# Pairing a minibinder with the sheet edge of a GIY-YIG domain-containing protein

An exposed β-strand offers backbone hydrogen bonds to any partner that can line up beside it, but the side chains of that partner must also suit their surroundings. On this target, a GIY-YIG domain-containing protein, the strand mixes charged and hydrophobic residues and lies next to the largely nonpolar end of a helix. A binder must therefore reconcile backbone geometry, charge and nonpolar packing within a small area.

Target sequence: MPSKVALIWSVYILRCADGTLYTGIAKDVDGRLASHNDGAGAKYTRSRLPVRLVFREEVGDHGAALRREIKIKAMAAGEKRELIATAGMPSNRADIKNLSQ

Starting minibinder sequence: SVRRLPGGYYLYESKRGRRSIVSVRRNKKKGTVNIYLINREGRKVVVIVDNDRELDYFFYKFAKLLR

Co-folded model of the target and the binder:
């Protein structure tokens, strides 16, 4: 694992004003959130302000964050809500086995 | 089971004895609560909830996931 001070990319999820979810990546999630709410973010969020940060996950390098973003964007909205509600923790006995490796 | 620790931390122990420490920090300016934890892949995660009721619900669901 790279050190905490290294270039750590995070994936994040915003809840938009219309209740929909937006997924992105950034090194400075707080700064990115501010840009979204100032109207300097993505086209999707500009028409759905204000947005609120509901989930953040530190991933690592940029490529790892991009791959994680792709996986999360591929989730149905219900799957994303479950990810947020569980923080990505296991939901059954199979997941517990994986954690105990 | 969940056991409250000093400083806003919670010790979480499953029936099979797996333990996790979850850190909770309040954002007094916004009135929100940040829940810090490590997921099964070893990554640091923050979940942001709007109030204590949502915080309690998060831990209710979290306990069911760990059994």
């Amino acid at each position: 694992m790279p050190s905490k001070v290294a270039l750590i990319w995070s994936v994040y999820i915003l809840r938009c004003a219309d209740g929909t979810l937006y997924t992105g990546i950034a090194k400075d999630v707080d700064g990115r959130l501010a840009s979204h709410n100032d109207g300097a973010g993505a086209k999707y969020t500009r028409s759905r302000l204000p947005v609120r940060l509901v989930f953040r996950e530190e991933v690592g390098d940029h490529g790892a964050a991009l791959r994680r973003e792709i996986k999360i964007k591929a989730m149905a909205a219900g799957e994303k809500r479950e990810l947020i509600a569980t923080a990505g923790m296991p939901s059954n006995r199979a997941d517990i086995k994986n954690l105990s490796q | 089971s969940v056991r409250r620790l000093p400083g806003g931390y919670y010790l979480y122990e499953s029936k099979r004895g797996r333990r996790s420490i979850v850190s909770v920090r309040r954002n007094k300016k916004k009135g929100t609560v940040n829940i810090y934890l490590i997921n099964r892949e070893g990554r640091k995660v923050v979940v942001i909830v709007d109030n204590d009721r949502e915080l309690d619900y998060f831990f209710y669901k979290f306990a069911k996931l760990l059994r």

All structures and binding outcomes here come from computed models of the complex, and none from measurement.

In the starting model, binder strand 5 pairs with the target, the backbones of K44, V46 and I48 forming hydrogen bonds to target E58, R56 and V54, respectively. Binder helix 1 rests against the target helix and loop running from E82 to S91. Each design below mutates the working design, meaning the best binder so far, and is compared with it.

## The nonpolar patch and the pairing strand

With L37D/L65F, the binder is predicted to underperform the working design by a wide margin. Binder L37 originally contacts target A87, while binder L65 lies against target T86, P90 and S91. The mutant cannot be placed reliably. Burying a carboxylate against alanine would be costly, and phenylalanine may crowd the target loop, but the two effects cannot be separated.

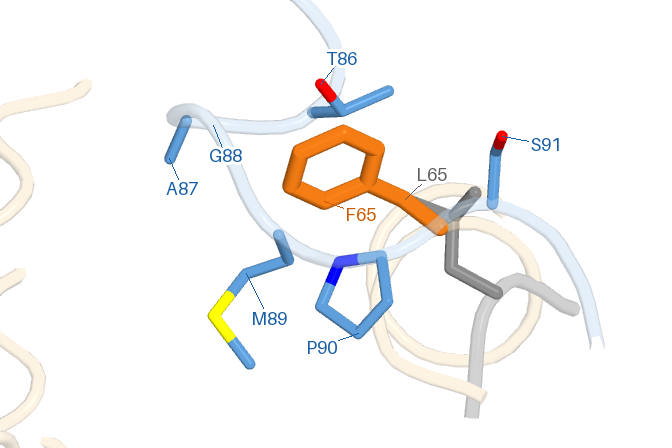
L65F laid onto the earlier pose near target T86, P90 and S91, with the old side chain gray, the new one orange and target residues blue. In every panel, a dashed line is a polar contact in that particular model; the description keeps to bonds found in a majority of the models.

The R43H/V45D variant probably binds far less strongly, according to the model, which finds no dependable arrangement for it. In the working design, R43 forms a salt bridge with target E57, and V45 fits against target F55, E57 and A87. Histidine would probably forfeit the bridge, while aspartate would bring negative charge to a partly nonpolar site beside a glutamate. Either could account for the loss.

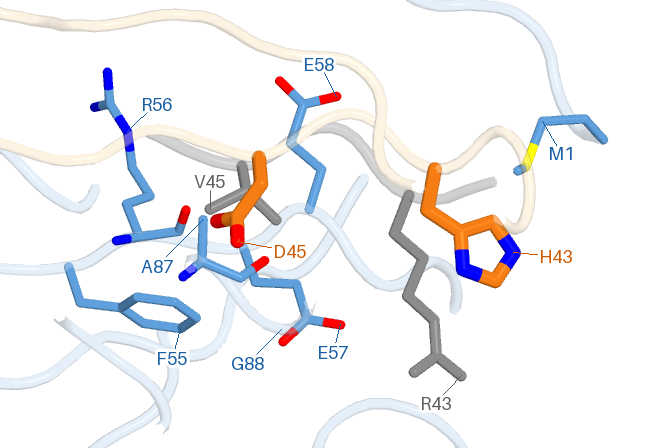
R43H/V45D laid onto the earlier pose, with target F55, E57 and A87.

The Y36R variant is expected to keep the affinity of the working design. Binder position 36, on strand 4, makes no persistent target contact as either tyrosine or arginine, which fits the neutral result. The mutation is not retained.

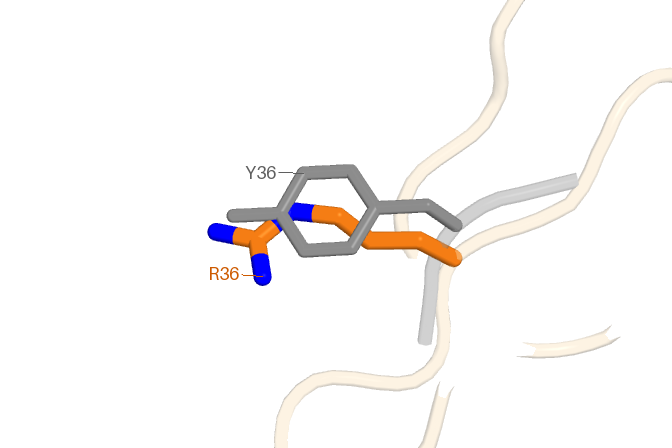
Y36R, with no target residue close enough to be drawn.

Variant R43P, modelled against the target, shows a large loss in affinity. Besides its salt bridge, binder R43 lies along target E57 and V59, although it also approaches the like charge of target R68. With proline, the bound position becomes uncertain. Proline lacks both the charge and a backbone amide hydrogen, and may distort the strand just before it pairs with the target.

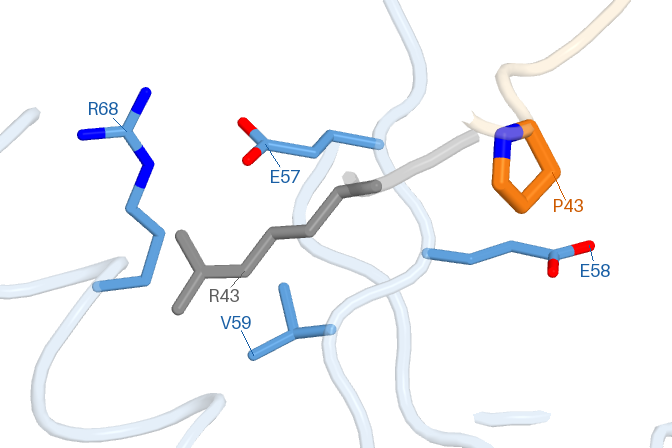
R43P laid onto the earlier pose, beside target E57, V59 and R68.

For R43Y, the model expects binding to fall, and again gives no trustworthy placement. Tyrosine suits a β-strand and would remove the repulsion from target R68, but it cannot form a salt bridge with target E57. This suggests that arginine contributes more than a compatible backbone shape. The starting sequence remains the working design.

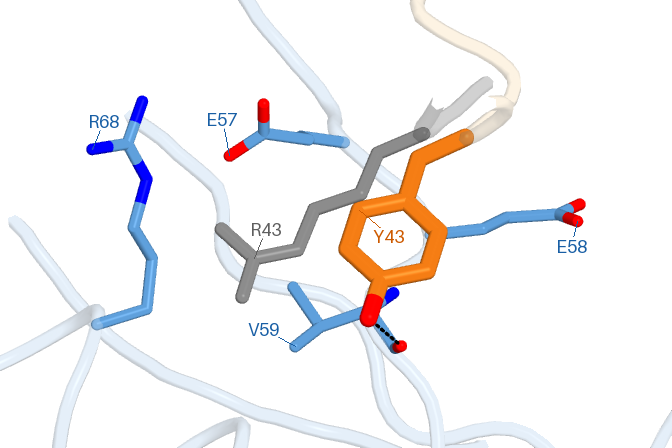
R43Y beside target E57, V59 and R68.

## The flanking loops and helix 1

Assessed in the model, R40Y/D50L falls far short of the working design. Both mutations lie in binder loops, where R40 touches target P90 and D50 forms salt bridges with target R15 and R52. No well-defined complex emerges for the mutant. Leucine cannot complement those arginines, which is a plausible cause, though the tyrosine may also contribute.

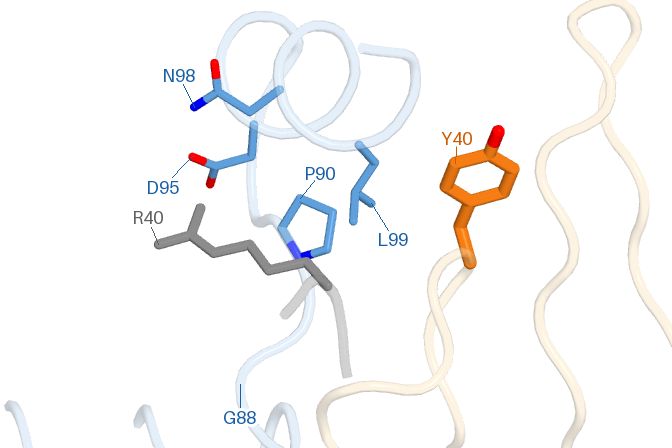
R40Y laid onto the earlier pose, near target G88, P90 and D95.

The R40K/F58Y variant is predicted to bind about as strongly as the working design. Binder K40 only grazes target M89 and S91, where arginine met P90. On helix 1, Y58 keeps the phenylalanine's contact with target A85 but not with A87. As the binder shifts, its S20, I21 and L37 reach target P90, I96 and G88, respectively, while its V45 and V47 leave target A87 and its L65 leaves target S91. Gains and losses appear to cancel, and neither mutation is kept.

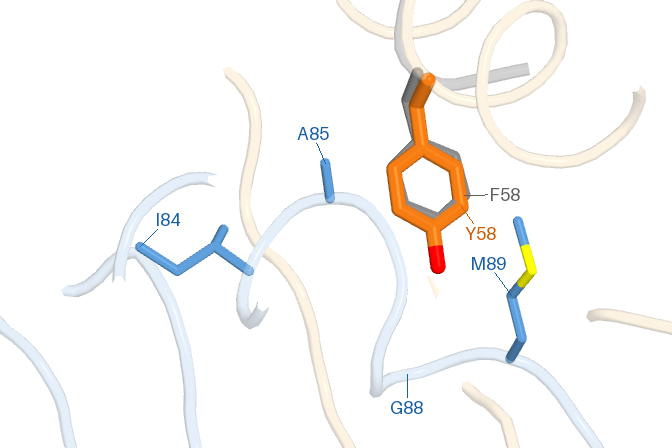
F58Y near target I84, A85 and M89, with the old binder laid onto the new pose.

## Strand 5 and the C-terminal region

The I48E variant is expected to lose affinity. Binder I48 rests against target L53 and V54 and shares backbone hydrogen bonding with V54, whereas the glutamate variant has no reliable docking position. A branched hydrocarbon probably suits these nonpolar neighbours better than a carboxylate that needs water.

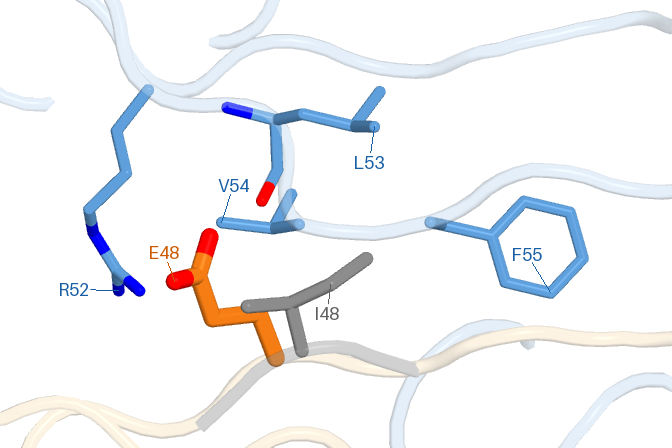
I48E beside target R52, L53, V54 and F55.

Variant V46L gives a computed gain in affinity. Like valine, leucine pairs with the backbone of target R56 and lies against that residue. The pose adjusts, bringing binder F62 onto target T86 while binder I48 loses its packing against target V54. The longer side chain may fit the aliphatic stem of the arginine better, although the contacts do not establish this. V46L enters the working design.

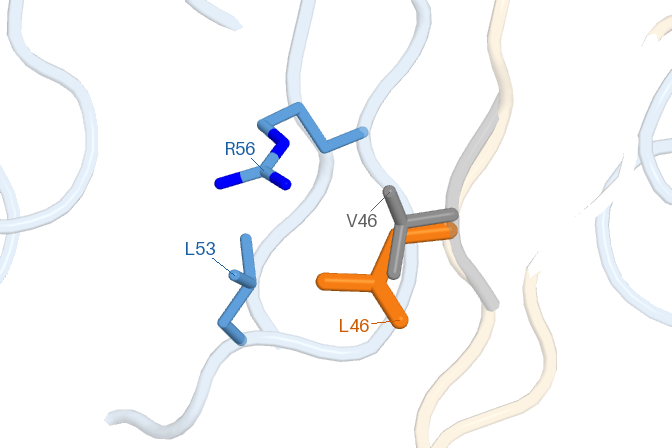
V46L beside target L53 and R56.

For R67D, the model expects binding to hold. The binder's terminal residue has no lasting target contact with either charge. A shift in pose brings binder L65 to target M89 and removes the hydrogen bond between binder N39 and target E57, with no evident net effect. The working design is unchanged.

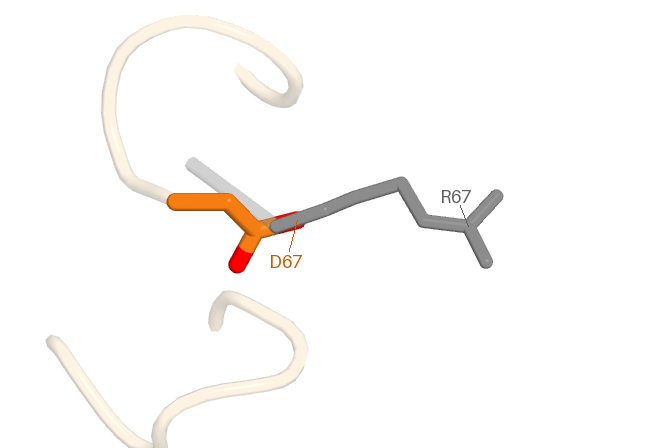
R67D, with the old binder laid onto the new pose and no target residue near enough to be drawn.

With D50G/F58L, predicted binding drops far below that of the working design. There, binder D50 forms a salt bridge with target R52, and binder F58 covers target A85 and A87. The mutant's contacts cannot be assigned with confidence. Glycine removes the charge and may loosen the loop, while leucine offers less surface than the aromatic ring, so neither can be singled out.

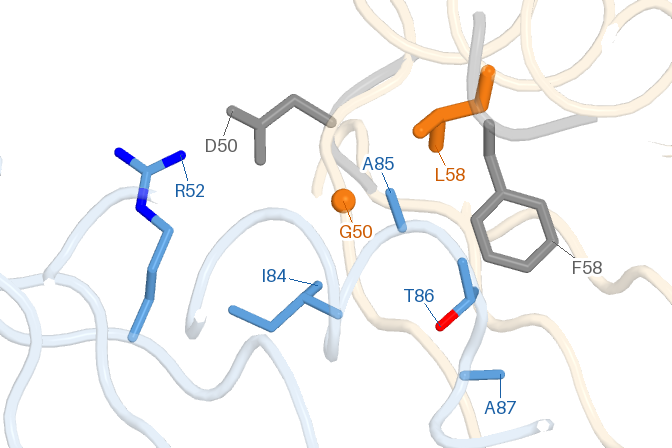
D50G/F58L laid onto the earlier pose, with target R52, A85 and A87.

The L46E variant probably binds less strongly, as modelled. Glutamate preserves the backbone pairing and packing with target R56 and adds a salt bridge to it. Elsewhere, binder I48 and L65 gain contact with target V54 and P90, while binder K61 and F62 lose contact with target A85 and T86. The new ion pair may not repay the cost of desolvating its charges and rearranging the helix contacts. Leucine stays.

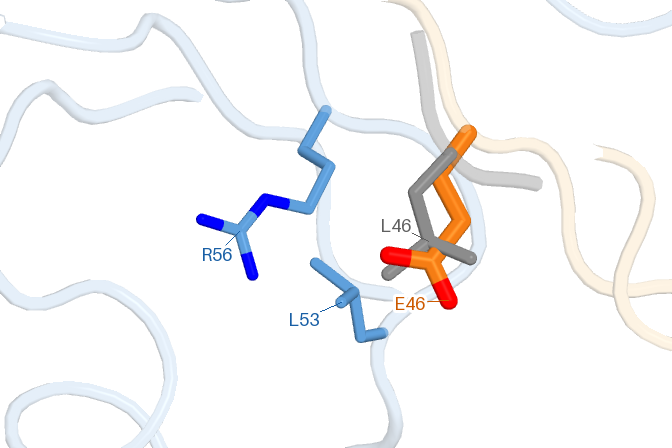
L46E beside target L53 and R56.

The L65A/R67D variant is expected to gain affinity. Binder A65 still touches target T86, as leucine did, and binder D67 makes no steady contact. The pose moves, and binder F62 parts from target T86. Because R67D alone is neutral in the same background, the alanine is the likelier contributor, perhaps by letting the helix settle more easily, though the pair may act together. Both mutations join V46L in the working design.

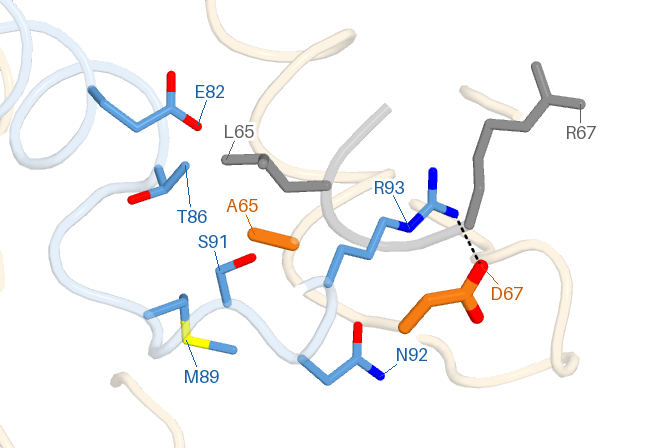
L65A/R67D near target E82, T86, M89 and S91.

## Across the binder's sheet

Variant Y36R, modelled in this updated background, shows essentially no change in affinity. Binder Y36 now brushes target R56, and arginine places a like charge near that residue. Any repulsion seems too weak to matter at this peripheral position, and tyrosine is retained.

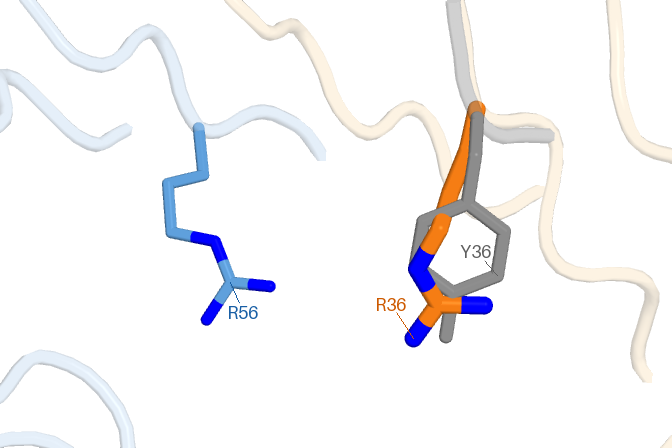
Y36R near target R56.

For R43P in the same background, the model expects binding to fall sharply. Binder R43 here contacts target E57, E58 and V59 and keeps its salt bridge with E57, while the proline variant settles into no convincing complex. The mutations carried forward apparently cannot compensate for a lost charge and a constrained backbone.

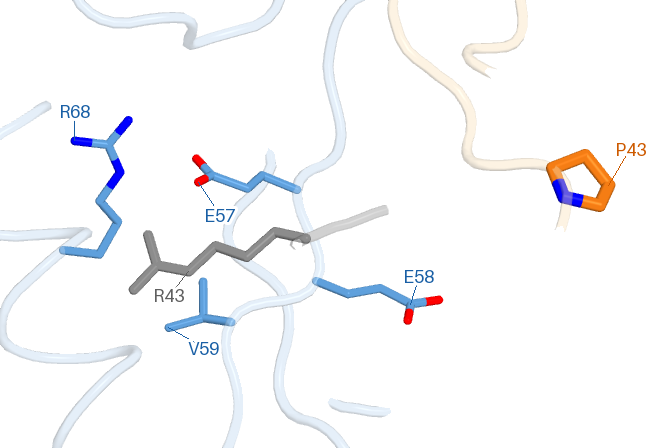
R43P laid onto the earlier pose, with target E57, E58, V59 and R68.

With Y12V, the binder is predicted to outperform the working design by a wide margin. Binder position 12, on strand 2, has no stable target contact before or after, and the contact gained elsewhere is between binder A65 and target M89. This hardly explains so large a change. Valine favors β-strands and might act through the binder's own fold, but that is conjecture. Y12V is kept.

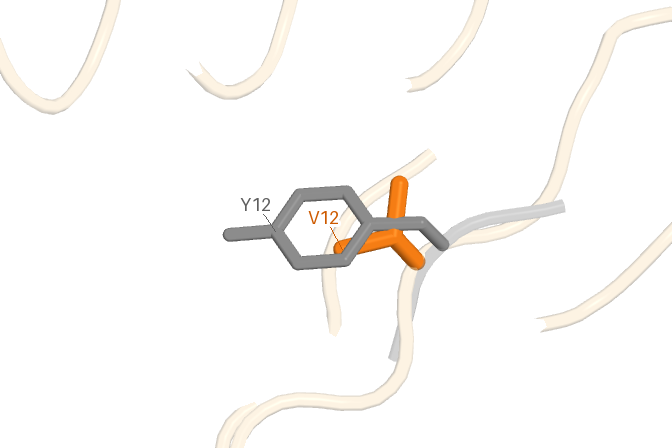
Y12V, with no target residue close enough to be drawn.

## The interface as a whole

The best design of the series is Y12V/V46L/L65A/R67D. Its interface is modelled with confidence, and its predicted binding is far better than that of the start.

Final sequence: SVRRLPGGYYLVESKRGRRSIVSVRRNKKKGTVNIYLINREGRKVLVIVDNDRELDYFFYKFAKALD

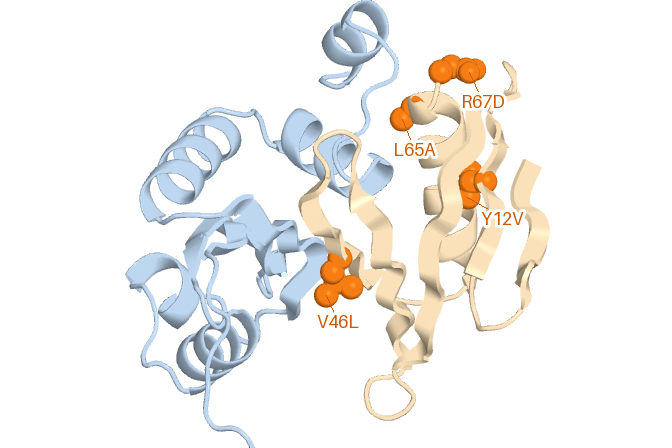
The final complex, with the target pale blue, the binder pale orange and side chains that differ from the start as orange spheres.

The predictions favor a binder whose strand 5 pairs, through positions 44, 46 and 48, with the backbone of target E58, R56 and V54. Leucine is preferred to valine or glutamate at binder position 46, and isoleucine to glutamate at 48. Complementary charges flank this stretch, with binder R43 meeting target E57 and binder D50 meeting target R15 and R52. Alongside it, nonpolar binder residues L37, V45, V47, F58 and F62 surround target A87, and binder K61 pairs with target E82. The models also favor a small alanine at binder position 65, tested together with D67, and valine at position 12, outside the contact surface.

The predictions argue against proline or tyrosine at binder position 43, and against acidic replacements for the hydrophobic residues of the pairing strand, even where a salt bridge results. They also suggest keeping binder L37 nonpolar and D50 acidic, although the evidence at those positions, as at V45, comes only from paired mutations.